# Minibinder variants against a Bacillus ImmA/IrrE family metallo-endopeptidase

Target sequence: MYTDKRIKHIAQHVINHHQSNDPQVLSQQLDIIILPSNLGSKINGFLQYHEGANKYLIHLNNNLEFHDQQATIAHELGHYFLHKEFNTFKIKKTSIVLESKLESQANTFAAELLLPDSLLKGTDLCMRNTLSAETIAARYNVPIALAEIKYKQNKTLSIYNRRENFLKNHVVII

Starting minibinder: MTKLEKIKKKLLKKAEIVKKEFLKKNPDFKVSQQVFEVGDDVLVTFIFSNKDGEEYFLLLLANGKIKFSDSGKLLSLR

Predicted structure:
């Protein structure tokens, strides 16, 4: 199991190695097949190792809006990088707690991939904490759940930085 | 007939059996079937659903293995 800090470093390494944070580009470079299909109303996607082709497939629900599809691919790439030793089809039989933890880690990976620190840097010092999770989601076109991960992460760091930089100015940008 | 076409034909015959057996046991359900060619292989997916909002997703592989979500009550497979 991985810490949030470790997941961030893995995502940063992936971006640096592949020179992209685009889930479609990453999947292509990793030789992962994206298979759009109707997965019903409850499933966004899943990662499958296809023994017949000796390849990983990301099944992607074609009922999703584009930005949700991109986030779903990023989430499944989280499973690819973090959870290969777990057969994700079998996880539901093992433990609800383990399954929830694995999904949370994949969401953290997706947030770090789509909203890397380099994309967000400089905004907090200039914006006086006006960059809400909703604003992050709208500005970078990502699901609110992923924006909330980065918002909470930045809020925690901002609290520590304020202790050291109490007198620094804040700028509100709207 | 190509090797892929033979695999697909055999898999579709099994798909009909799976579909009919499910619907016989669950007569209030409807089915949506999809067939995909992946490299030199084939897979079939099913969505079974009813008016009560129950929904099941099944993945049928060329080797005859079936993987499923019983998430009519819940699941993303993640």
């Amino acid at each position: 199991m991985y810490t949030d800090k470790r997941i961030k470093h893995i995502a940063q390494h992936v971006i640096n190695h592949h020179q992209s944070n685009d889930p479609q580009v990453l999947s292509q470079q990793l030789d992962i097949i994206i298979l759009p299909s109707n997965l019903g109303s409850k499933i966004n996607g899943f990662l499958q190792y296809h023994e017949g082709a000796n390849k990983y497939l990301i099944h992607l629900n074609n009922n999703l809006e584009f930005h949700d599809q991109q986030a779903t691919i990023a989430h499944e790439l989280g499973h690819y990088f973090l959870h290969k030793e777990f057969n994700t089809f079998k996880i539901k039989k093992t433990s609800i707690v383990l399954e929830s933890k694995l999904e949370s880690q994949a969401n953290t990976f997706a947030a770090e991939l789509l909203l890397p620190d380099s994309l967000l840097k400089g905004t907090d010092l200039c914006m006086r904490n006006t960059l809400s999770a909703e604003t992050i989601a709208a500005r970078y076109n990502v699901p609110i759940a992923l924006a909330e991960i980065k918002y909470k992460q930045n809020k925690t760091l901002s609290i520590y930085n304020r202790r050291e930089n109490f007198l620094k100015n804040h700028v509100v940008i709207i | 007939m190509t090797k892929l076409e033979k695999i697909k034909k055999k898999l579709l015959k099994k798909a009909e059996i799976v579909k009919k057996e499910f619907l016989k046991k669950n007569p209030d359900f409807k089915v949506s079937q999809q067939v995909f060619e992946v490299g030199d292989d084939v897979l079939v997916t099913f969505i079974f659903s009813n008016k009560d909002g129950e929904e099941y997703f099944l993945l049928l592989l060329a080797n005859g293995k079936i993987k499923f979500s019983d998430s009519g009550k819940l699941l993303s497979l993640r």

Every structure and every effect on binding described here comes from computation, not from experiment.

## 1. p.Leu59Met + p.Lys67Phe

This variant shows improved predicted binding over the starting design. On binder strand 3, Leu59 only grazes target Phe46, Gln48 and His59, whereas the longer, flexible methionine settles against Phe46 and Gln48. On strand 4, Phe67 keeps the lysine's contact with target Phe89 and offers it an aromatic partner. Binder Asp70 also gains a backbone hydrogen bond to target Lys42, and binder Leu74 gains contact with target Phe89. Either replacement could be responsible, and both are carried forward.

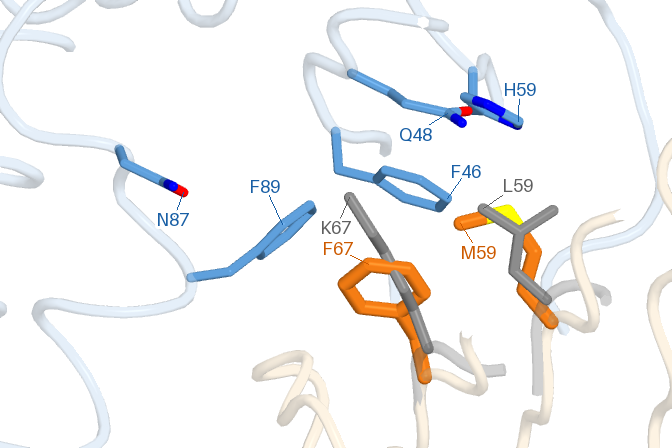
p.Leu59Met + p.Lys67Phe near target Phe46, Gln48 and Phe89, with old side chains gray, new ones orange and target residues blue. These views use one predicted model apiece and draw its polar contacts as dashes; only those that persist from model to model count as bonds in the text.

## 2. p.Leu61Phe + p.Leu74Phe

The predicted outcome is a large loss of binding. Binder Leu61, on strand 3, lightly touches target Gln48 and His50, while loop residue Leu74 rests against target Phe46 and Phe89. With both enlarged, no reliable complex is modelled. A rigid ring may be too bulky at either site, and the pair is discarded.

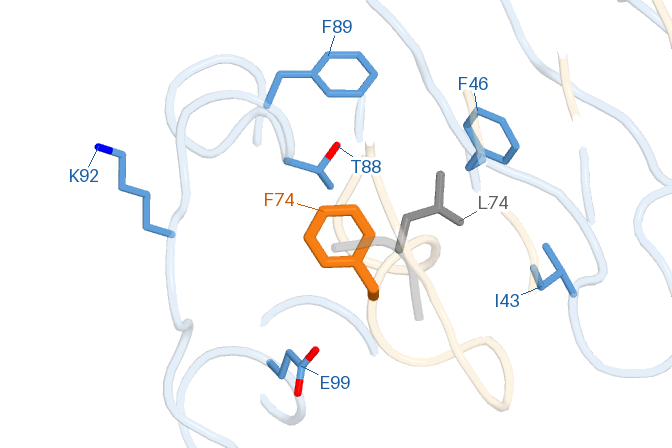
p.Leu74Phe among target Ile43, Phe46 and Phe89.

## 3. p.Ile47Ala + p.Leu74Val

Under this variant, interaction with the target is expected to be disfavoured. Ile47, on binder strand 2, covers target Leu39 and Gly40, but alanine meets only Asn38. Val74 still reaches target Phe46 and Phe89. Binder Gln34 shifts its packing from target Asn38 to Ser37, and binder Asp70 loses its backbone hydrogen bond. The smaller side chains plausibly bury less nonpolar surface. Neither is kept.

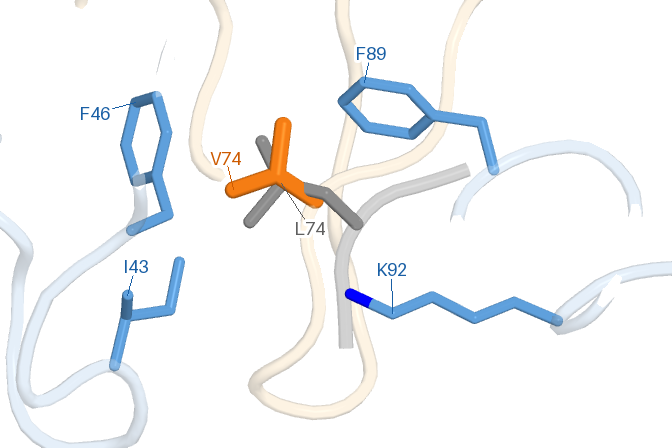
p.Leu74Val beside target Phe46 and Phe89.

## 4. p.Val42Ala + p.Leu75Ile

Compared with the running best, this pair is predicted to enhance affinity. Binder position 42, on strand 2, only brushes target His50 as either valine or alanine. On strand 5, isoleucine gives up the leucine's faint contact with target Lys92, and elsewhere binder Gln34 stops packing against target Asn38. These contacts do not explain the gain. Both replacements join the running best.

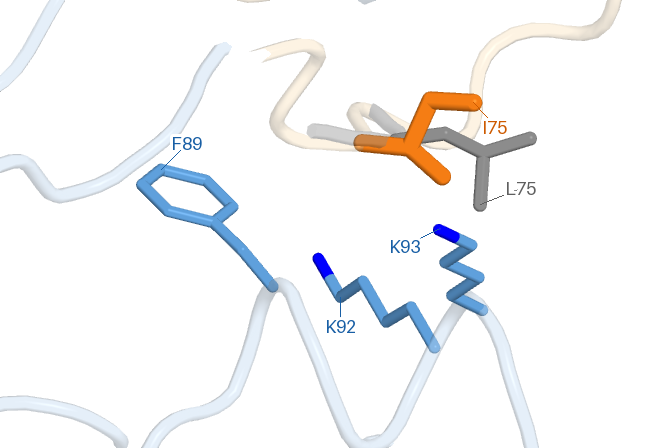
p.Leu75Ile near target Phe89, Lys92 and Lys93.

## 5. p.Gly72Val

According to the prediction, this variant binds far worse than the running best. Gly72 lies in a binder loop, just touching target Lys42 and Ile43, and with valine there the binder finds no dependable placement. Glycine needs little room and permits backbone angles that other residues resist, so valine may crowd the target or distort the loop. Glycine stays.

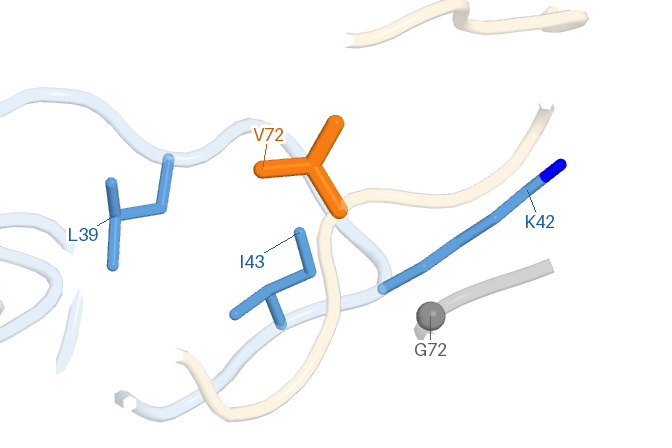
p.Gly72Val laid onto the earlier design's pose, near target Leu39, Lys42 and Ile43.

## 6. p.Asp41Asn + p.Phe57Leu

This variant shows reduced binding in the model. On binder strand 2, Asn41 still lies against target His50 and Gly52 but lacks the aspartate's hydrogen bond to His50, perhaps because a neutral amide is a weaker acceptor than a carboxylate. On strand 3, leucine meets the same target residues as Phe57 (Leu39, Ile43 and Phe46) with a smaller side chain. Binder Asp70 also loses its bond to target Lys42. The cost cannot be assigned to one replacement, and both are dropped.

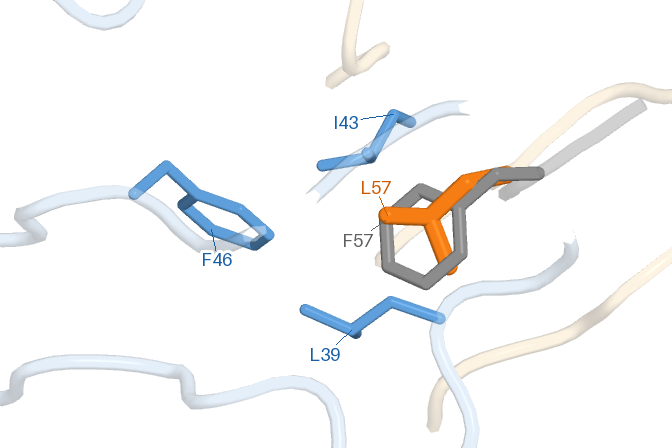
p.Phe57Leu against target Leu39, Ile43 and Phe46.

## 7. p.Glu55Leu

The computed outcome is a severe loss of binding. Glu55, on binder strand 3, lies against target Gly40 and Ser41 and hydrogen-bonds to the serine, including its backbone. A leucine side chain cannot form such bonds, and no convincing complex emerges. This suggests that the glutamate anchors the binder to the target loop, and it is retained.

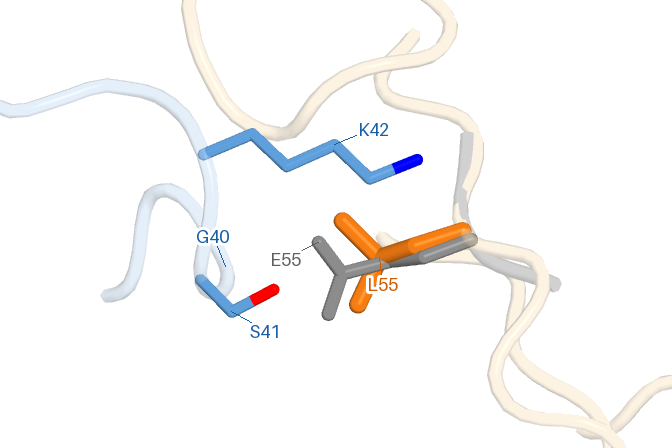
p.Glu55Leu laid onto the earlier design's pose, beside target Gly40, Ser41 and Lys42.

## 8. p.Glu55Phe

With this replacement, interaction is predicted to be strongly disfavoured. Phenylalanine offers more surface than leucine but likewise cannot reproduce the glutamate's hydrogen bonds to target Ser41, and the binder's placement is again uncertain. Added bulk does not appear to compensate for lost polar contacts here, so Glu55 remains.

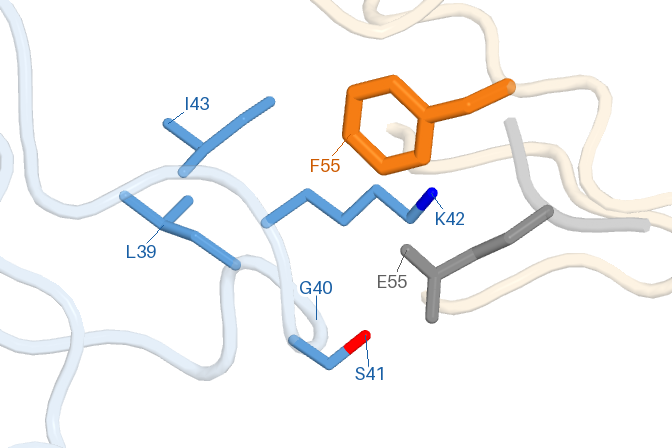
p.Glu55Phe beside the target loop from Leu39 to Ile43.

## 9. p.Met59Phe + p.Gly72Glu

Relative to the running best, this pair is predicted to reduce affinity sharply. A stiff ring replaces the methionine that fits against target Phe46 and Gln48, and a charged side chain enters the binder loop beside target Lys42 and Ile43. No trustworthy pose results. The earlier valine result makes losing Gly72 a plausible cause, leaving the effect of Phe59 unknown. Neither is adopted.

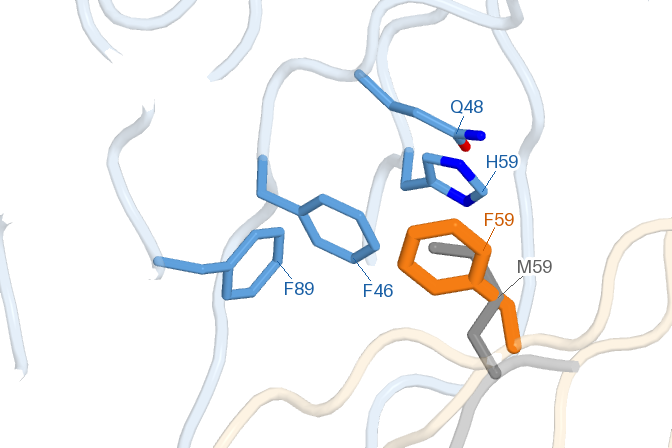
p.Met59Phe near target Phe46, Gln48 and His59.

## 10. p.Lys65Glu + p.Asp70Ile

The prediction has this variant binding much worse than the running best. Reversing the charge at position 65, on binder strand 4, trades a salt bridge with target Glu51 for one with Lys90, which binder Phe67 now also touches. In the binder loop, Ile70 makes no lasting contact with the target, so the backbone hydrogen bond to Lys42 disappears. The new contacts apparently fail to repay these losses, although an altered loop shape could also contribute. Both replacements are set aside.

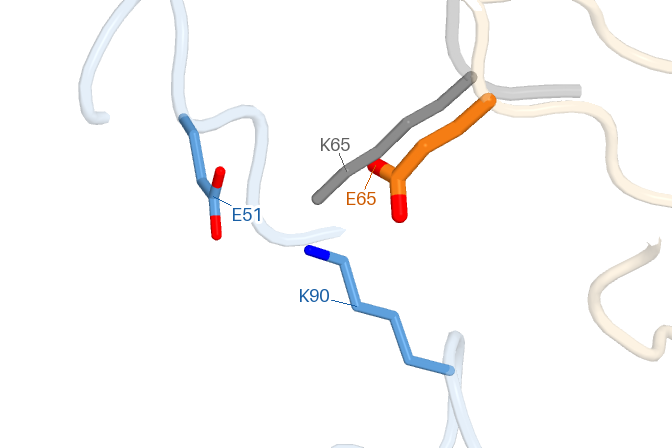
p.Lys65Glu with target Glu51 and Lys90.

## 11. p.Phe36Ile + p.Lys65Phe

This variant shows weaker predicted binding. On binder strand 1, Phe36 spans target Leu35 and Ser37, while the smaller isoleucine reaches only Leu35. Phe65 cannot form the salt bridge to target Glu51 and finds no steady partner. The binder shifts: its Met59 gains target His59, but its Val38, Asp41 and Leu43 lose packing against target His50, Gly52 and His59, respectively. Either original residue may help hold the sheet in place, and both are retained.

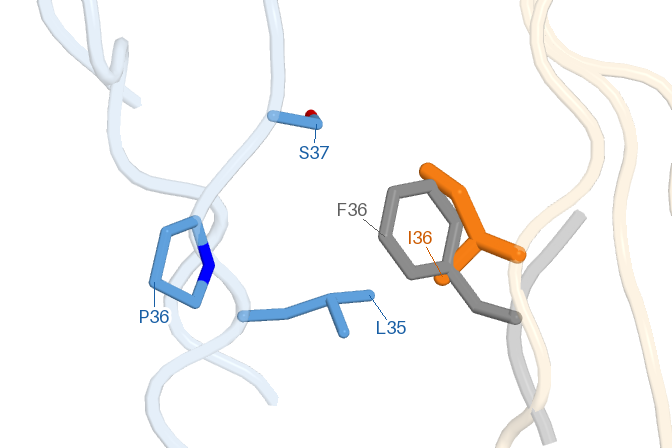
p.Phe36Ile beside target Leu35, Pro36 and Ser37.

## 12. p.Leu74Ile

The modelled outcome is a gain in binding. This binder loop residue keeps its contact with target Phe46 but exchanges Phe89 for Ile43. Leucine and isoleucine are equal in size and differ in where they branch, so the gain probably reflects a closer fit to the nonpolar patch that binder Phe57 also covers. Ile74 enters the running best.

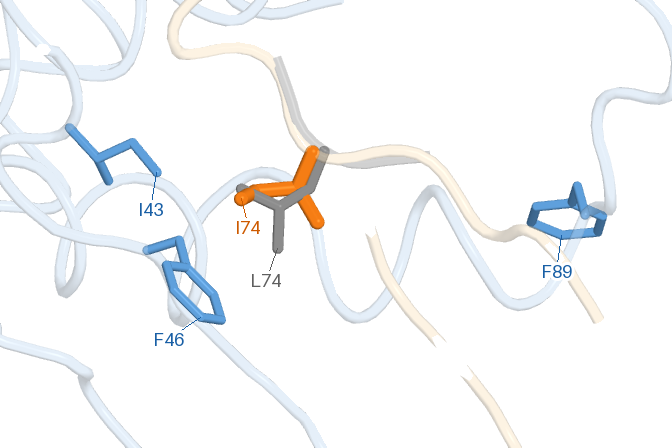
p.Leu74Ile among target Ile43, Phe46 and Phe89.

## 13. p.Phe57Leu + p.Ser69His

Under this variant, the computed interaction is disfavoured. Binder Leu57 again keeps target Leu39, Ile43 and Phe46 as neighbours. On strand 4, His69 packs against target Ile43, which the serine only skims. However, the pose moves and binder Asp70 loses its bond to target Lys42. Both variants containing Leu57 lose this bond and fare worse, which hints that the ring matters, though this replacement is never tested alone. The running best is unchanged.

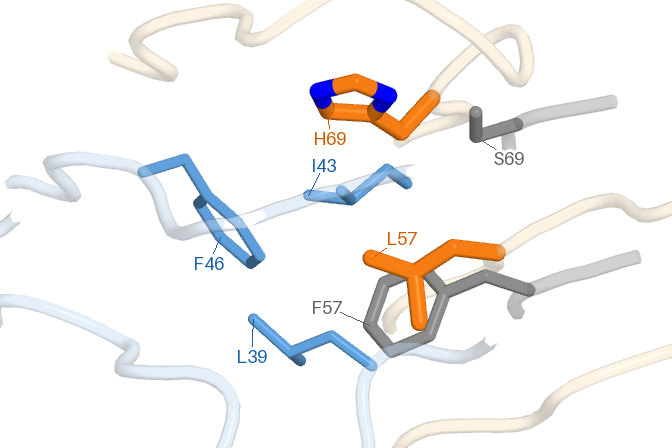
p.Phe57Leu + p.Ser69His near target Leu39, Ile43 and Phe46.

## 14. p.Ile47Arg

Compared with the running best, this replacement is predicted to reduce affinity. Binder Arg47 packs against target Asn38 and Leu39 and hydrogen-bonds to the Asn38 backbone, but gives up the isoleucine's contact with Gly40. Binder Gln34 loses its own bond to that backbone, so the new bond seems merely to displace an existing one. Added contact between binder Val38 and target Ala53 does not make up the difference. Like the alanine variant, this suggests that isoleucine fits the target loop better, and it stays.

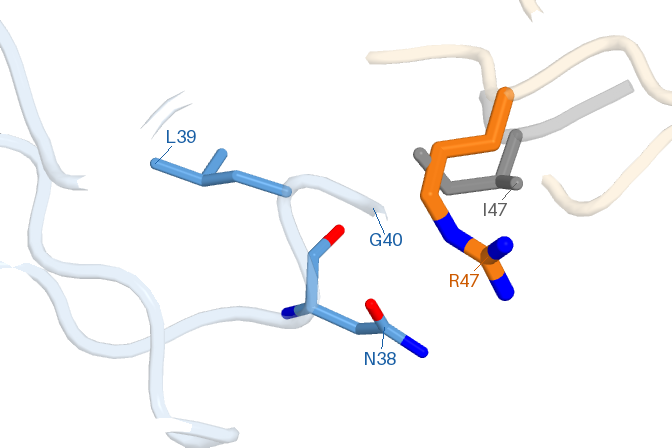
p.Ile47Arg against target Asn38, Leu39 and Gly40.

## 15. p.Glu55Asp + p.Phe57Arg

According to the prediction, this variant binds far worse than the running best, with no credible bound arrangement. Binder Asp55 keeps the negative charge but may be too short to reach target Ser41. Binder Arg57 brings a charge to the nonpolar patch of target Leu39, Ile43 and Phe46. Either could be enough to upset the interface, and neither is kept.

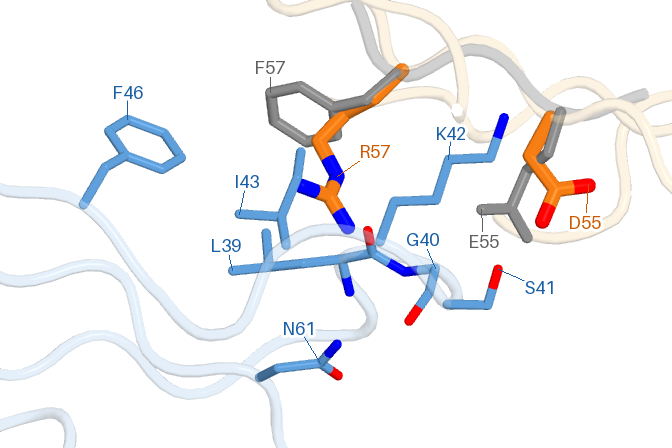
p.Glu55Asp + p.Phe57Arg laid onto the earlier design's pose, near target Leu39, Ser41, Ile43 and Phe46.

## The resulting design

The best design overall is variant 12, which carries p.Val42Ala + p.Leu59Met + p.Lys67Phe + p.Leu74Ile + p.Leu75Ile. It is predicted to bind far better than the starting design, through a confidently modelled interface.

Final sequence: MTKLEKIKKKLLKKAEIVKKEFLKKNPDFKVSQQVFEVGDDALVTFIFSNKDGEEYFLMLLANGKIFFSDSGKIISLR

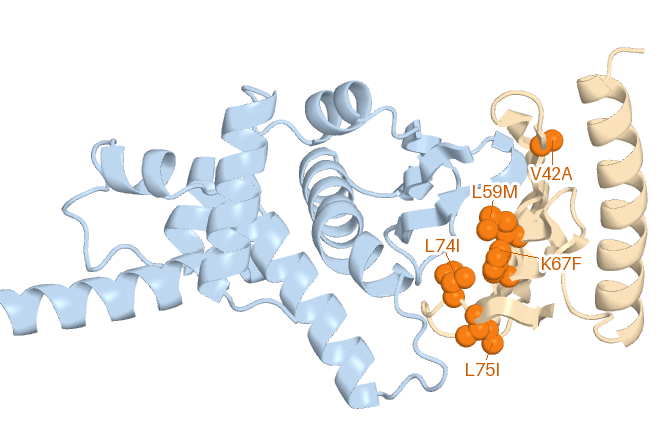
The final complex, with the target pale blue, the binder pale orange and side chains that differ from the start as orange spheres.

## What this target asks of a binder

The predictions favour well-fitted nonpolar side chains over target Leu39, Ile43 and Phe46, supplied by binder Ile47, Phe57, Met59 and Ile74. Single replacements support isoleucine at both 47 and 74, while the evidence for Phe57 and Met59 comes from paired changes. Binder Phe36 extends the packing to target Leu35 and Ser37, and binder Val38 and Leu43, which are never varied, cover target His50, Leu57 and His59.

Among the polar contacts, the clearest predicted preference is for binder Glu55, hydrogen-bonded to target Ser41. The best model also pairs binder Gln34 with the target Asn38 backbone, binder Asp41 with target His50, and binder Asp70 with target Lys42 through a backbone hydrogen bond. Binder Lys65 and Lys73 form salt bridges to target Glu51 and Glu99, respectively, although Lys73 is untested.

The predictions argue against nonpolar residues at binder position 55, arginine at 47 and replacing Gly72. Less certainly, they discourage smaller side chains at 36, 47 and 57, a charge at 57, added rings at 61 and 74 together, and giving up Asp41, Lys65 or Asp70. They favour refining the fit of nonpolar side chains while preserving the surrounding hydrogen bonds and salt bridges.